Side-chain substitutions in a nanobody against a plasmid stability protein

The target is a bacterial plasmid stability protein, or possibly one domain of it. The site we are looking at is mostly helical, with a mix of hydrophobic, polar and charged side chains.

The target sequence is: MKYLLDTNVISEIRKRNSNPRVLSYMRNIPIEDLFLSVVCIGEIAKGIEKLPLGKKKEELAYWLDSAVPEQFADCILPLDSECMQEWGRMCAKSKRTLPVLDSLIAATALVHRLILLTRNISDFEDIPGLSCISPWNGKH

The binder is a nanobody, which starts as: QLQLVESGGGLVQAGGSLRLSCTASGSTLSMGWFRQGPGKEREFVAYINRSGGKTWYADSVKGRFTISRDNAKNTLYLQMNSLKSEDTAVYYCAAYDTSILFTIVWGKGTRVTVSS

Structure prediction before any mutation:
């Protein structure tokens, strides 16, 4: 089983006092089966830039600049033409206006046949073919 | 489990120099130094990626401290020059574990005391 991590999962597992259920769930997945989207990298970078100057911002910048690329190497997935075509088809078929960043992540998961790990399963439930699991609940 | 052991701490006069070492029990990804002064929270000092090609320093130590690593010896170094009383702290080695996602392993620390 291979998984795509939403930003809220990545943010949770890097905390010093992470939710124990989430940590336990993630420890049972081999690192080579975990993937990131460049969308998530962008969301993380944006969040870091909003932080005030200080030790937390420095630690997070170091983490994003080194630990993330070192652990995920070839598993940081781009928004290539195939992904963007799937995104276009998904958005055109949807009965609602899909949030752009969420739909780009969903399209990435669909193209690469990945299970999306996210806290907010409800945000993705109406996307056909997408499998989602919440590490917080261990369901869905 | 990865283990980290720091050494090289001690008493040093202000303006002096000290070199800290941290030996890892196995291969690591990026490594760093953190410190905790009396009554303060632990703070970032310096970081180095796995290859040693990229380093990052806290503003308070830039130009005075140099981080380096010797991967053949699984050892991280911190060269501390122009030491100030504000540098007095317990210095901790930290590394990202290769087998557990985003998990930082910490050493037990080595004490540095800078006297005037």
């Amino acid at each position: 089983m291979k998984y795509l991590l939403d930003t809220n999962v990545i943010s949770e597992i890097r905390k010093r006092n992470s939710n124990p259920r989430v940590l336990s769930y993630m420890r049972n997945i081999p690192i080579e089966d975990l993937f990131l989207s460049v969308v998530c990298i962008g969301e993380i970078a944006k969040g870091i830039e909003k932080l005030p100057l200080g030790k937390k911002k420095e630690e997070l910048a170091y983490w994003l600049d080194s630990a993330v690329p070192e652990q995920f190497a070839d598993c940081i997935l781009p928004l290539d033409s195939e992904c963007m075509q799937e995104w276009g088809r998904m958005c055109a078929k949807s009965k609602r206006t899909l949030p752009v960043l969420d739909s780009l992540i969903a399209a990435t998961a669909l193209v690469h046949r990945l299970i999306l790990l996210t806290r907010n399963i409800s945000d993705f439930e109406d996307i056909p073919g997408l499998s989602c699991i919440s590490p917080w609940n261990g369901k869905h | 489990q990865l283990q980290l052991v720091e050494s090289g701490g001690g008493l040093v006069q202000a303006g002096g120099s000290l070199r800290l070492s941290c030996t890892a029990s196995g291969s690591t990804l990026s490594m760093g130094w953190f410190r905790q002064g009396p009554g303060k929270e632990r703070e970032f000092v310096a970081y180095i990626n796995r290859s040693g090609g990229k380093t990052w320093y806290a503003d308070s130590v830039k130009g005075r401290f140099t981080i380096s690593r010797d991967n053949a010896k699984n050892t991280l170094y911190l060269q501390m020059n122009s030491l100030k009383s504000e540098d007095t702290a317990v210095y901790y080695c930290a590394a990202y574990d290769t087998s557990i996602l985003f998990t930082i392993v910490w050493g037990k620390g080595t004490r540095v005391t800078v006297s005037s």

All structures here are computed, and each outcome comes from a predicted score for the interface, with no affinity measured. Numbering runs sequentially along each chain and follows no antibody scheme. Every design makes one substitution in the incumbent, the best binder so far, and is compared with it.

We begin with Y96P. The binder's tyrosine rests against W63 and A67 of the target. With proline, predicted binding is weaker, and the complex cannot be modelled with confidence. Proline removes the aromatic ring and constrains the backbone, and either could be responsible. The starting design remains the incumbent.

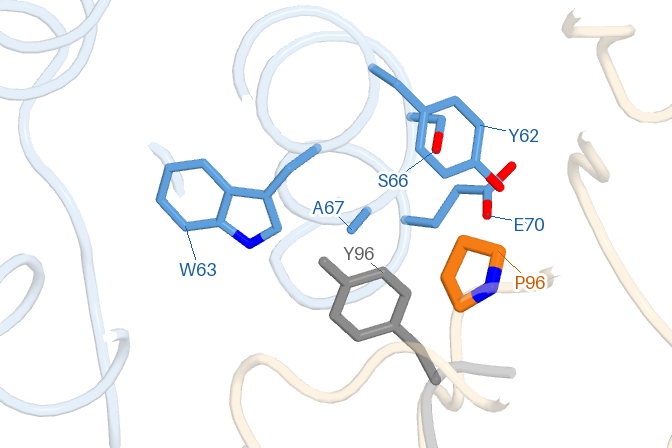
Y96P beside target W63 and A67, with the old side chain in gray, the new one in orange and target residues in blue. Throughout, dashed lines are the polar contacts of just the one model drawn; a bond that most other predictions lack is treated as absent in the text.

Next is L101I, where the leucine lies among target I13, I31, L34, Q71 and F72. The design ranks better and becomes the incumbent. Isoleucine keeps the hydrophobic partners and trades Q71 for M26. Elsewhere, binder W56 meets target E58, and binder S99 forms a backbone-to-backbone hydrogen bond with target I31. The two side chains are isomers, so the gain probably reflects a shape better suited to this nonpolar patch.

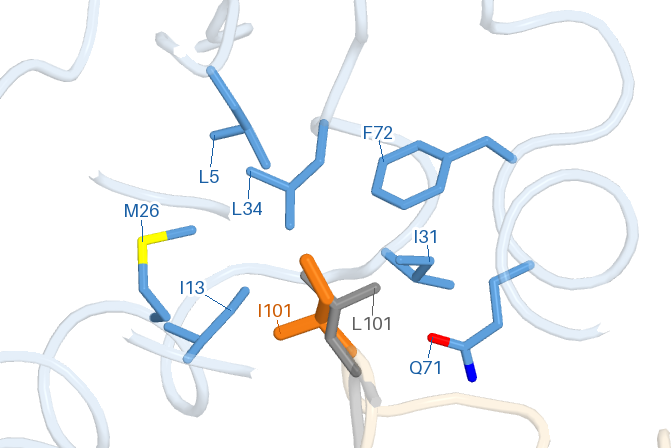
L101I among target I13, M26, I31, L34, Q71 and F72.

I101Y replaces that isoleucine, which touches target I13, M26, I31, L34 and F72. The result is a large predicted loss, with no reliable placement of the binder. A bulky ring tipped with a hydroxyl may be hard to accommodate among these hydrophobic residues.

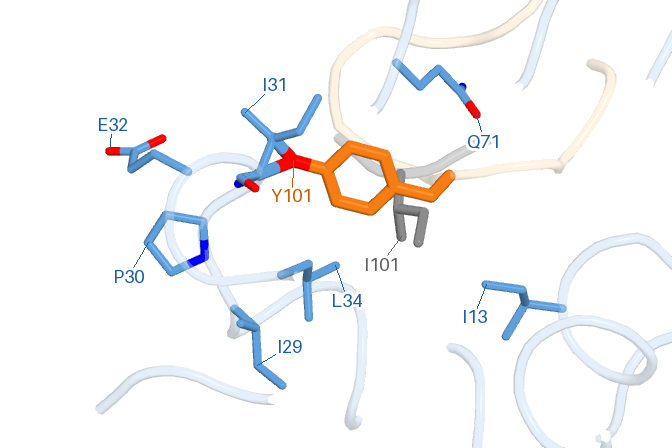
I101Y with target I13, I31, L34 and Q71.

Now consider Y96D. In the incumbent, the tyrosine's contact is with target A67. Predicted binding is greatly reduced. The model is too uncertain to show new contacts, but aspartate would plausibly bring a charge to a nonpolar surface while covering much less of it.

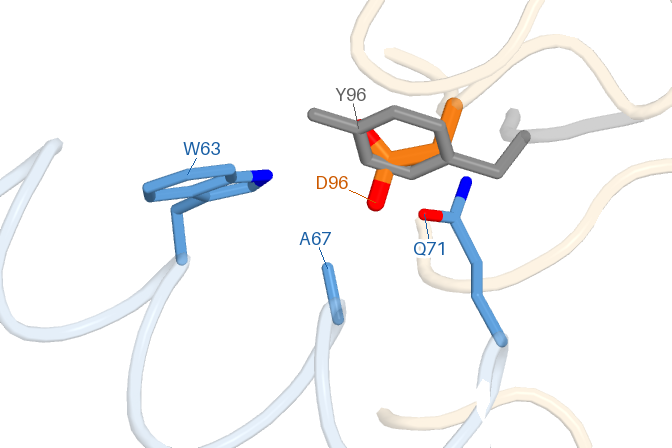
Y96D near target W63, A67 and Q71.

S99V changes the serine whose backbone hydrogen-bonds to the backbone of target I31. This design is far inferior by the score and yields no dependable complex. Valine has the same backbone groups, so that bond alone does not explain the result. Its branched side chain may crowd the binder's loop or alter its shape.

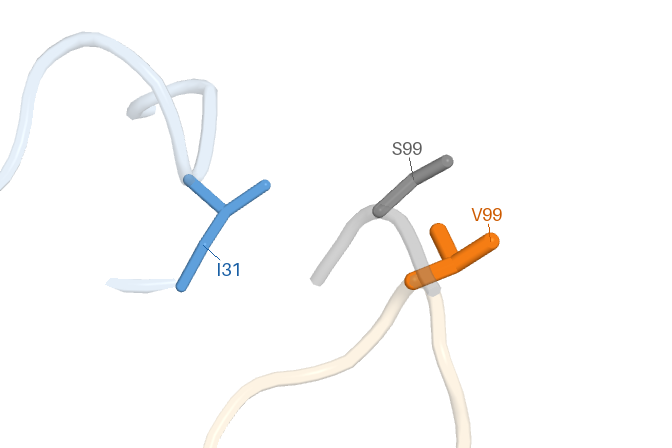
S99V alongside target I31.

With S30H we move to a serine that hydrogen-bonds to target E70 through both backbone and side chain. The design ranks far worse, and its binding geometry is unresolved. A small hydroxyl can join the neighboring backbone in holding a carboxylate, an arrangement that a histidine ring probably cannot reproduce.

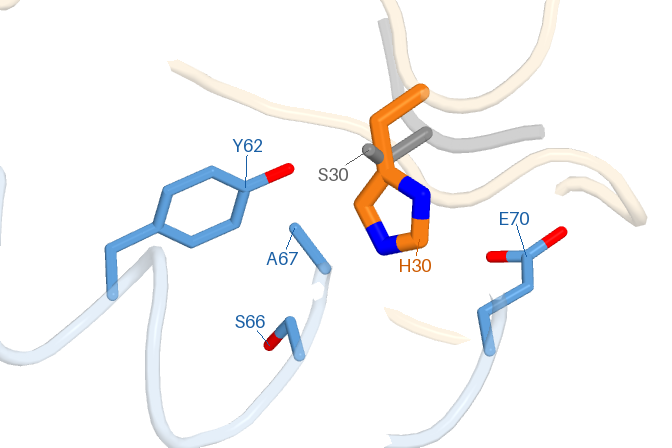
S30H with target Y62, S66, A67 and E70.

F102R alters a phenylalanine that nestles against target I13, W63, V68, Q71 and F72, with a backbone hydrogen bond to Q71. Predicted binding is much weaker. No trustworthy arrangement emerges, and the likely difficulty is the cost of burying a positive charge in a largely hydrophobic pocket.

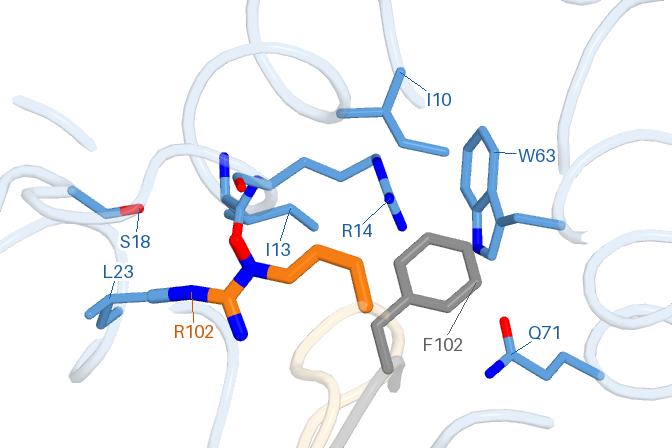
F102R among target I10, I13, W63 and Q71.

S99I returns to the serine linked by its backbone to target I31. Here we see a large predicted loss, and the binder's position is uncertain. Isoleucine and valine both branch close to the backbone, which suggests that this spot has little room or favors a conformation they adopt poorly.

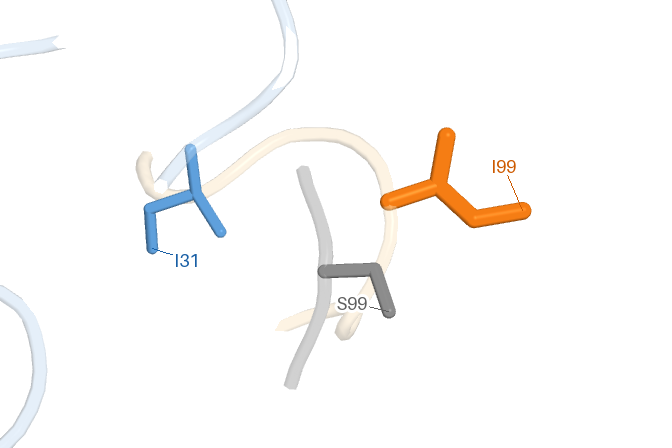
S99I next to target I31.

I101W puts tryptophan where isoleucine meets target I13, M26, I31, L34 and F72. The design is inferior by the score, and its contacts cannot be read reliably. Both aromatic replacements may fit poorly here. Size is unlikely to be the whole story, though, since the larger tryptophan costs less than tyrosine.

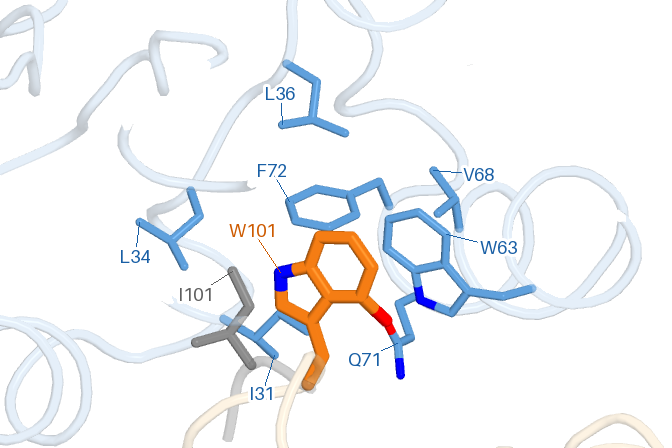
I101W with target I31, L34, W63, V68 and F72.

In Y96N, asparagine replaces the tyrosine lying against target A67. Predicted binding is sharply reduced, without a well-defined complex. Asparagine is neutral, so charge alone is unlikely to explain the aspartate result. All three replacements lack the aromatic ring, and the nonpolar proline loses least, pointing to a need for hydrophobic surface.

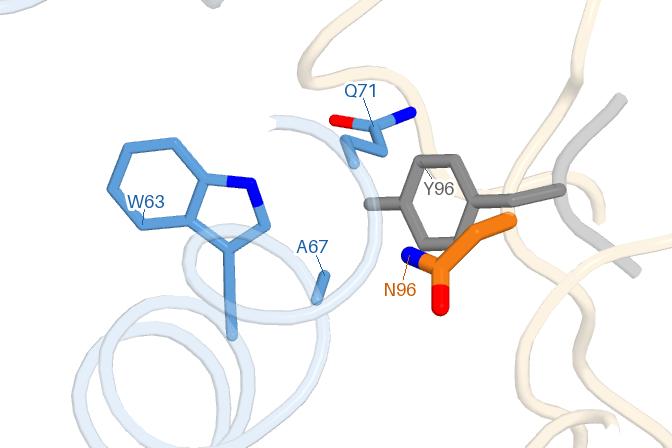
Y96N beside target W63, A67 and Q71.

F102L revisits the phenylalanine surrounded by target I13, W63, V68, Q71 and F72. Predicted binding is improved, and the incumbent now carries both L101I and F102L. Leucine contacts target I10, W63, A67 and V68 and keeps the backbone bond to Q71. Binder R50 settles against target E70 and binder Y96 regains target W63, while the bond from binder S99 to target I31 disappears and so seems dispensable. A smaller side chain that is still hydrophobic may let the surrounding interface seat more comfortably.

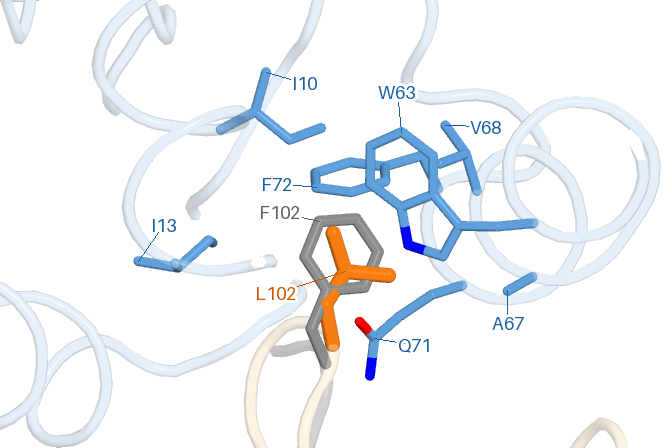
F102L among target I10, I13, W63, A67, V68 and F72.

We turn to N49Y, at an asparagine that has a backbone hydrogen bond with target Y62. This design ranks worse. The tyrosine hydrogen-bonds to the backbone of target D65 and S66 and leans on S66 and E70. Binder F44 gains contact with target Y62, but binder R50 loses its packing against E70. The ring may win its own contacts at a neighbor's expense.

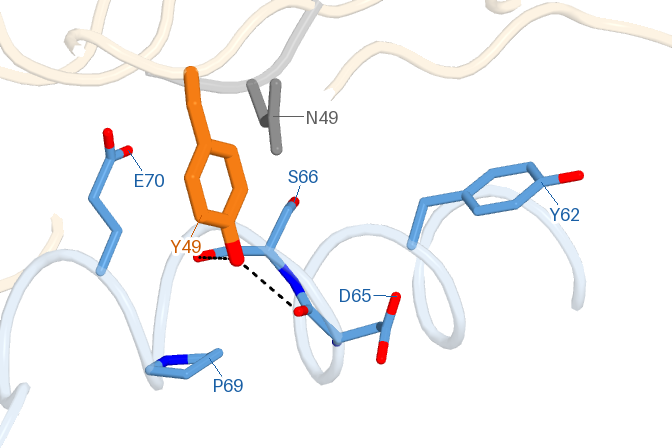
N49Y with target Y62, D65, S66 and E70.

Y47S changes a binder tyrosine that sits against target Y62. The outcome is a predicted loss. Serine still touches Y62, and binder E43 reaches target K55, but binder R50 no longer rests on E70 and the salt bridge from binder K54 to target D65 is gone. The ring may help hold this face of the nanobody in register.

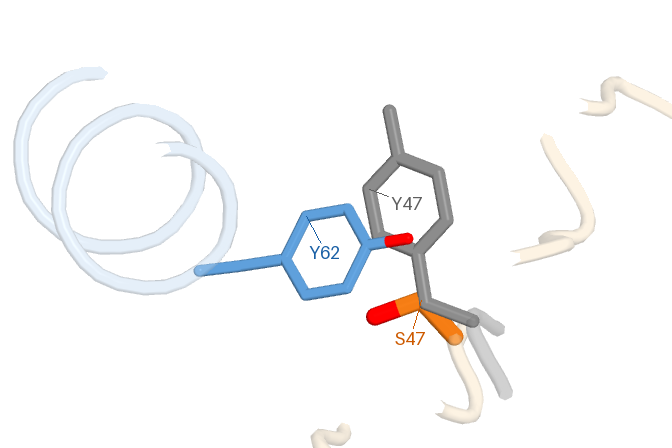
Y47S facing target Y62.

S30R places arginine where serine's backbone and hydroxyl both engage target E70. Predicted binding is far weaker, and no convincing bound arrangement is found. Although arginine could pair with glutamate in principle, this result and the histidine one suggest that compact hydrogen-bonding geometry matters more here than opposite charge.

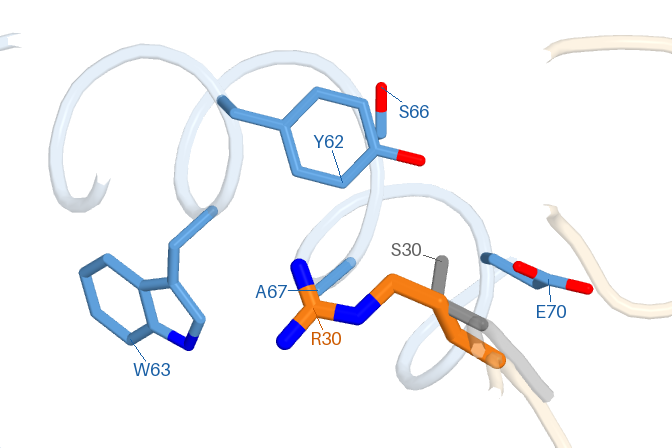
S30R near target W63, S66, A67 and E70.

N49T exchanges the asparagine, with its backbone bond to target Y62, for threonine. The design is far superior by the score and becomes the incumbent. Threonine only grazes target S66 and E70, and binder F44 comes against target Y62. That F44 contact also appears with N49Y, so the contacts do not readily explain the gain. Perhaps a compact residue allows it while leaving binder R50 undisturbed.

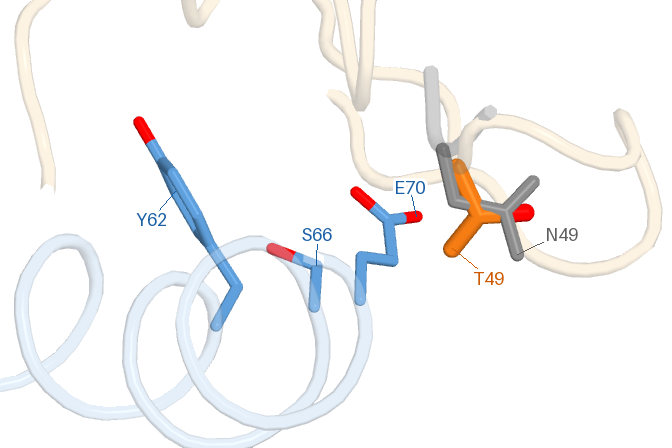
N49T with target Y62, S66 and E70.

I100Q replaces an isoleucine that lies along target R27 and makes a backbone hydrogen bond to Q71. Predicted binding is reduced, so the isoleucine stays. Glutamine preserves both interactions, and binder T103 adds a hydrogen bond to R27. The contacts leave this loss unexplained, though isoleucine may better suit the nonpolar stem of the arginine.

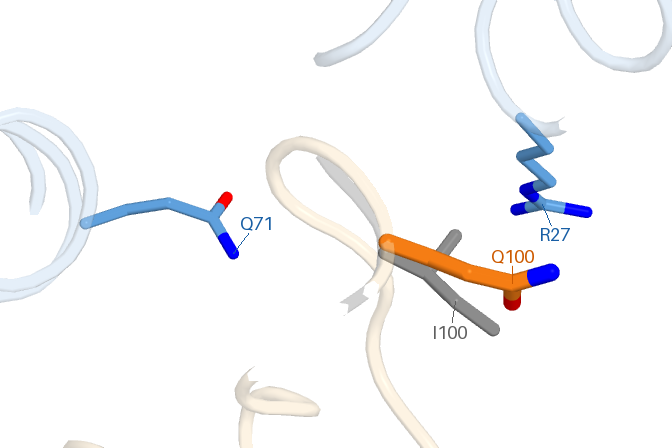
I100Q beside target R27 and Q71.

The best design overall combines N49T, L101I and F102L. It ranks far better than the start, and its interface is modelled with confidence.

Its sequence is: QLQLVESGGGLVQAGGSLRLSCTASGSTLSMGWFRQGPGKEREFVAYITRSGGKTWYADSVKGRFTISRDNAKNTLYLQMNSLKSEDTAVYYCAAYDTSIILTIVWGKGTRVTVSS

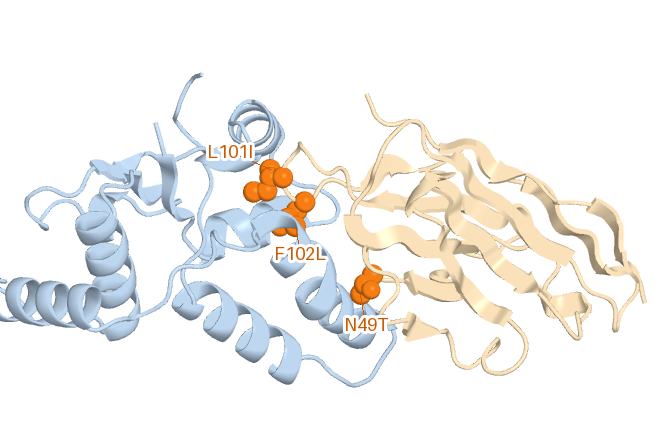
The whole final complex, with the target in pale blue, the binder in pale orange and the side chains that differ from the start as orange spheres.

So what does this target want from a binder? At its hydrophobic patch, the predictions favor medium-sized aliphatic side chains: isoleucine at binder position 101, against target I13, M26, I31, L34 and F72, and leucine at 102, against target I10, A67, V68 and F72. Nearby they favor tyrosine at 96 over target W63 and A67, and isoleucine at 100 along target R27. Binder residues 97, 100 and 102 hold target Q71 through backbone hydrogen bonds.

Around target E70, the predictions prefer small hydroxyl-bearing residues, with serine at binder position 30 for hydrogen bonding and threonine at 49. The binder's aromatic F44, Y47 and W56 gather on target Y62, while modelled salt bridges join binder E43 to target K55 and binder K54 to target D65. Of these aromatic and charged positions, only 47 is tested by substitution.

The predictions disfavor tyrosine or tryptophan at 101, arginine at 102, glutamine at 100, branched hydrophobic residues at 99, bulky side chains at 30 or 49, and removal of the ring at 47 or 96. Across this site, they appear to reward a side chain's fit more than the extra contacts it brings.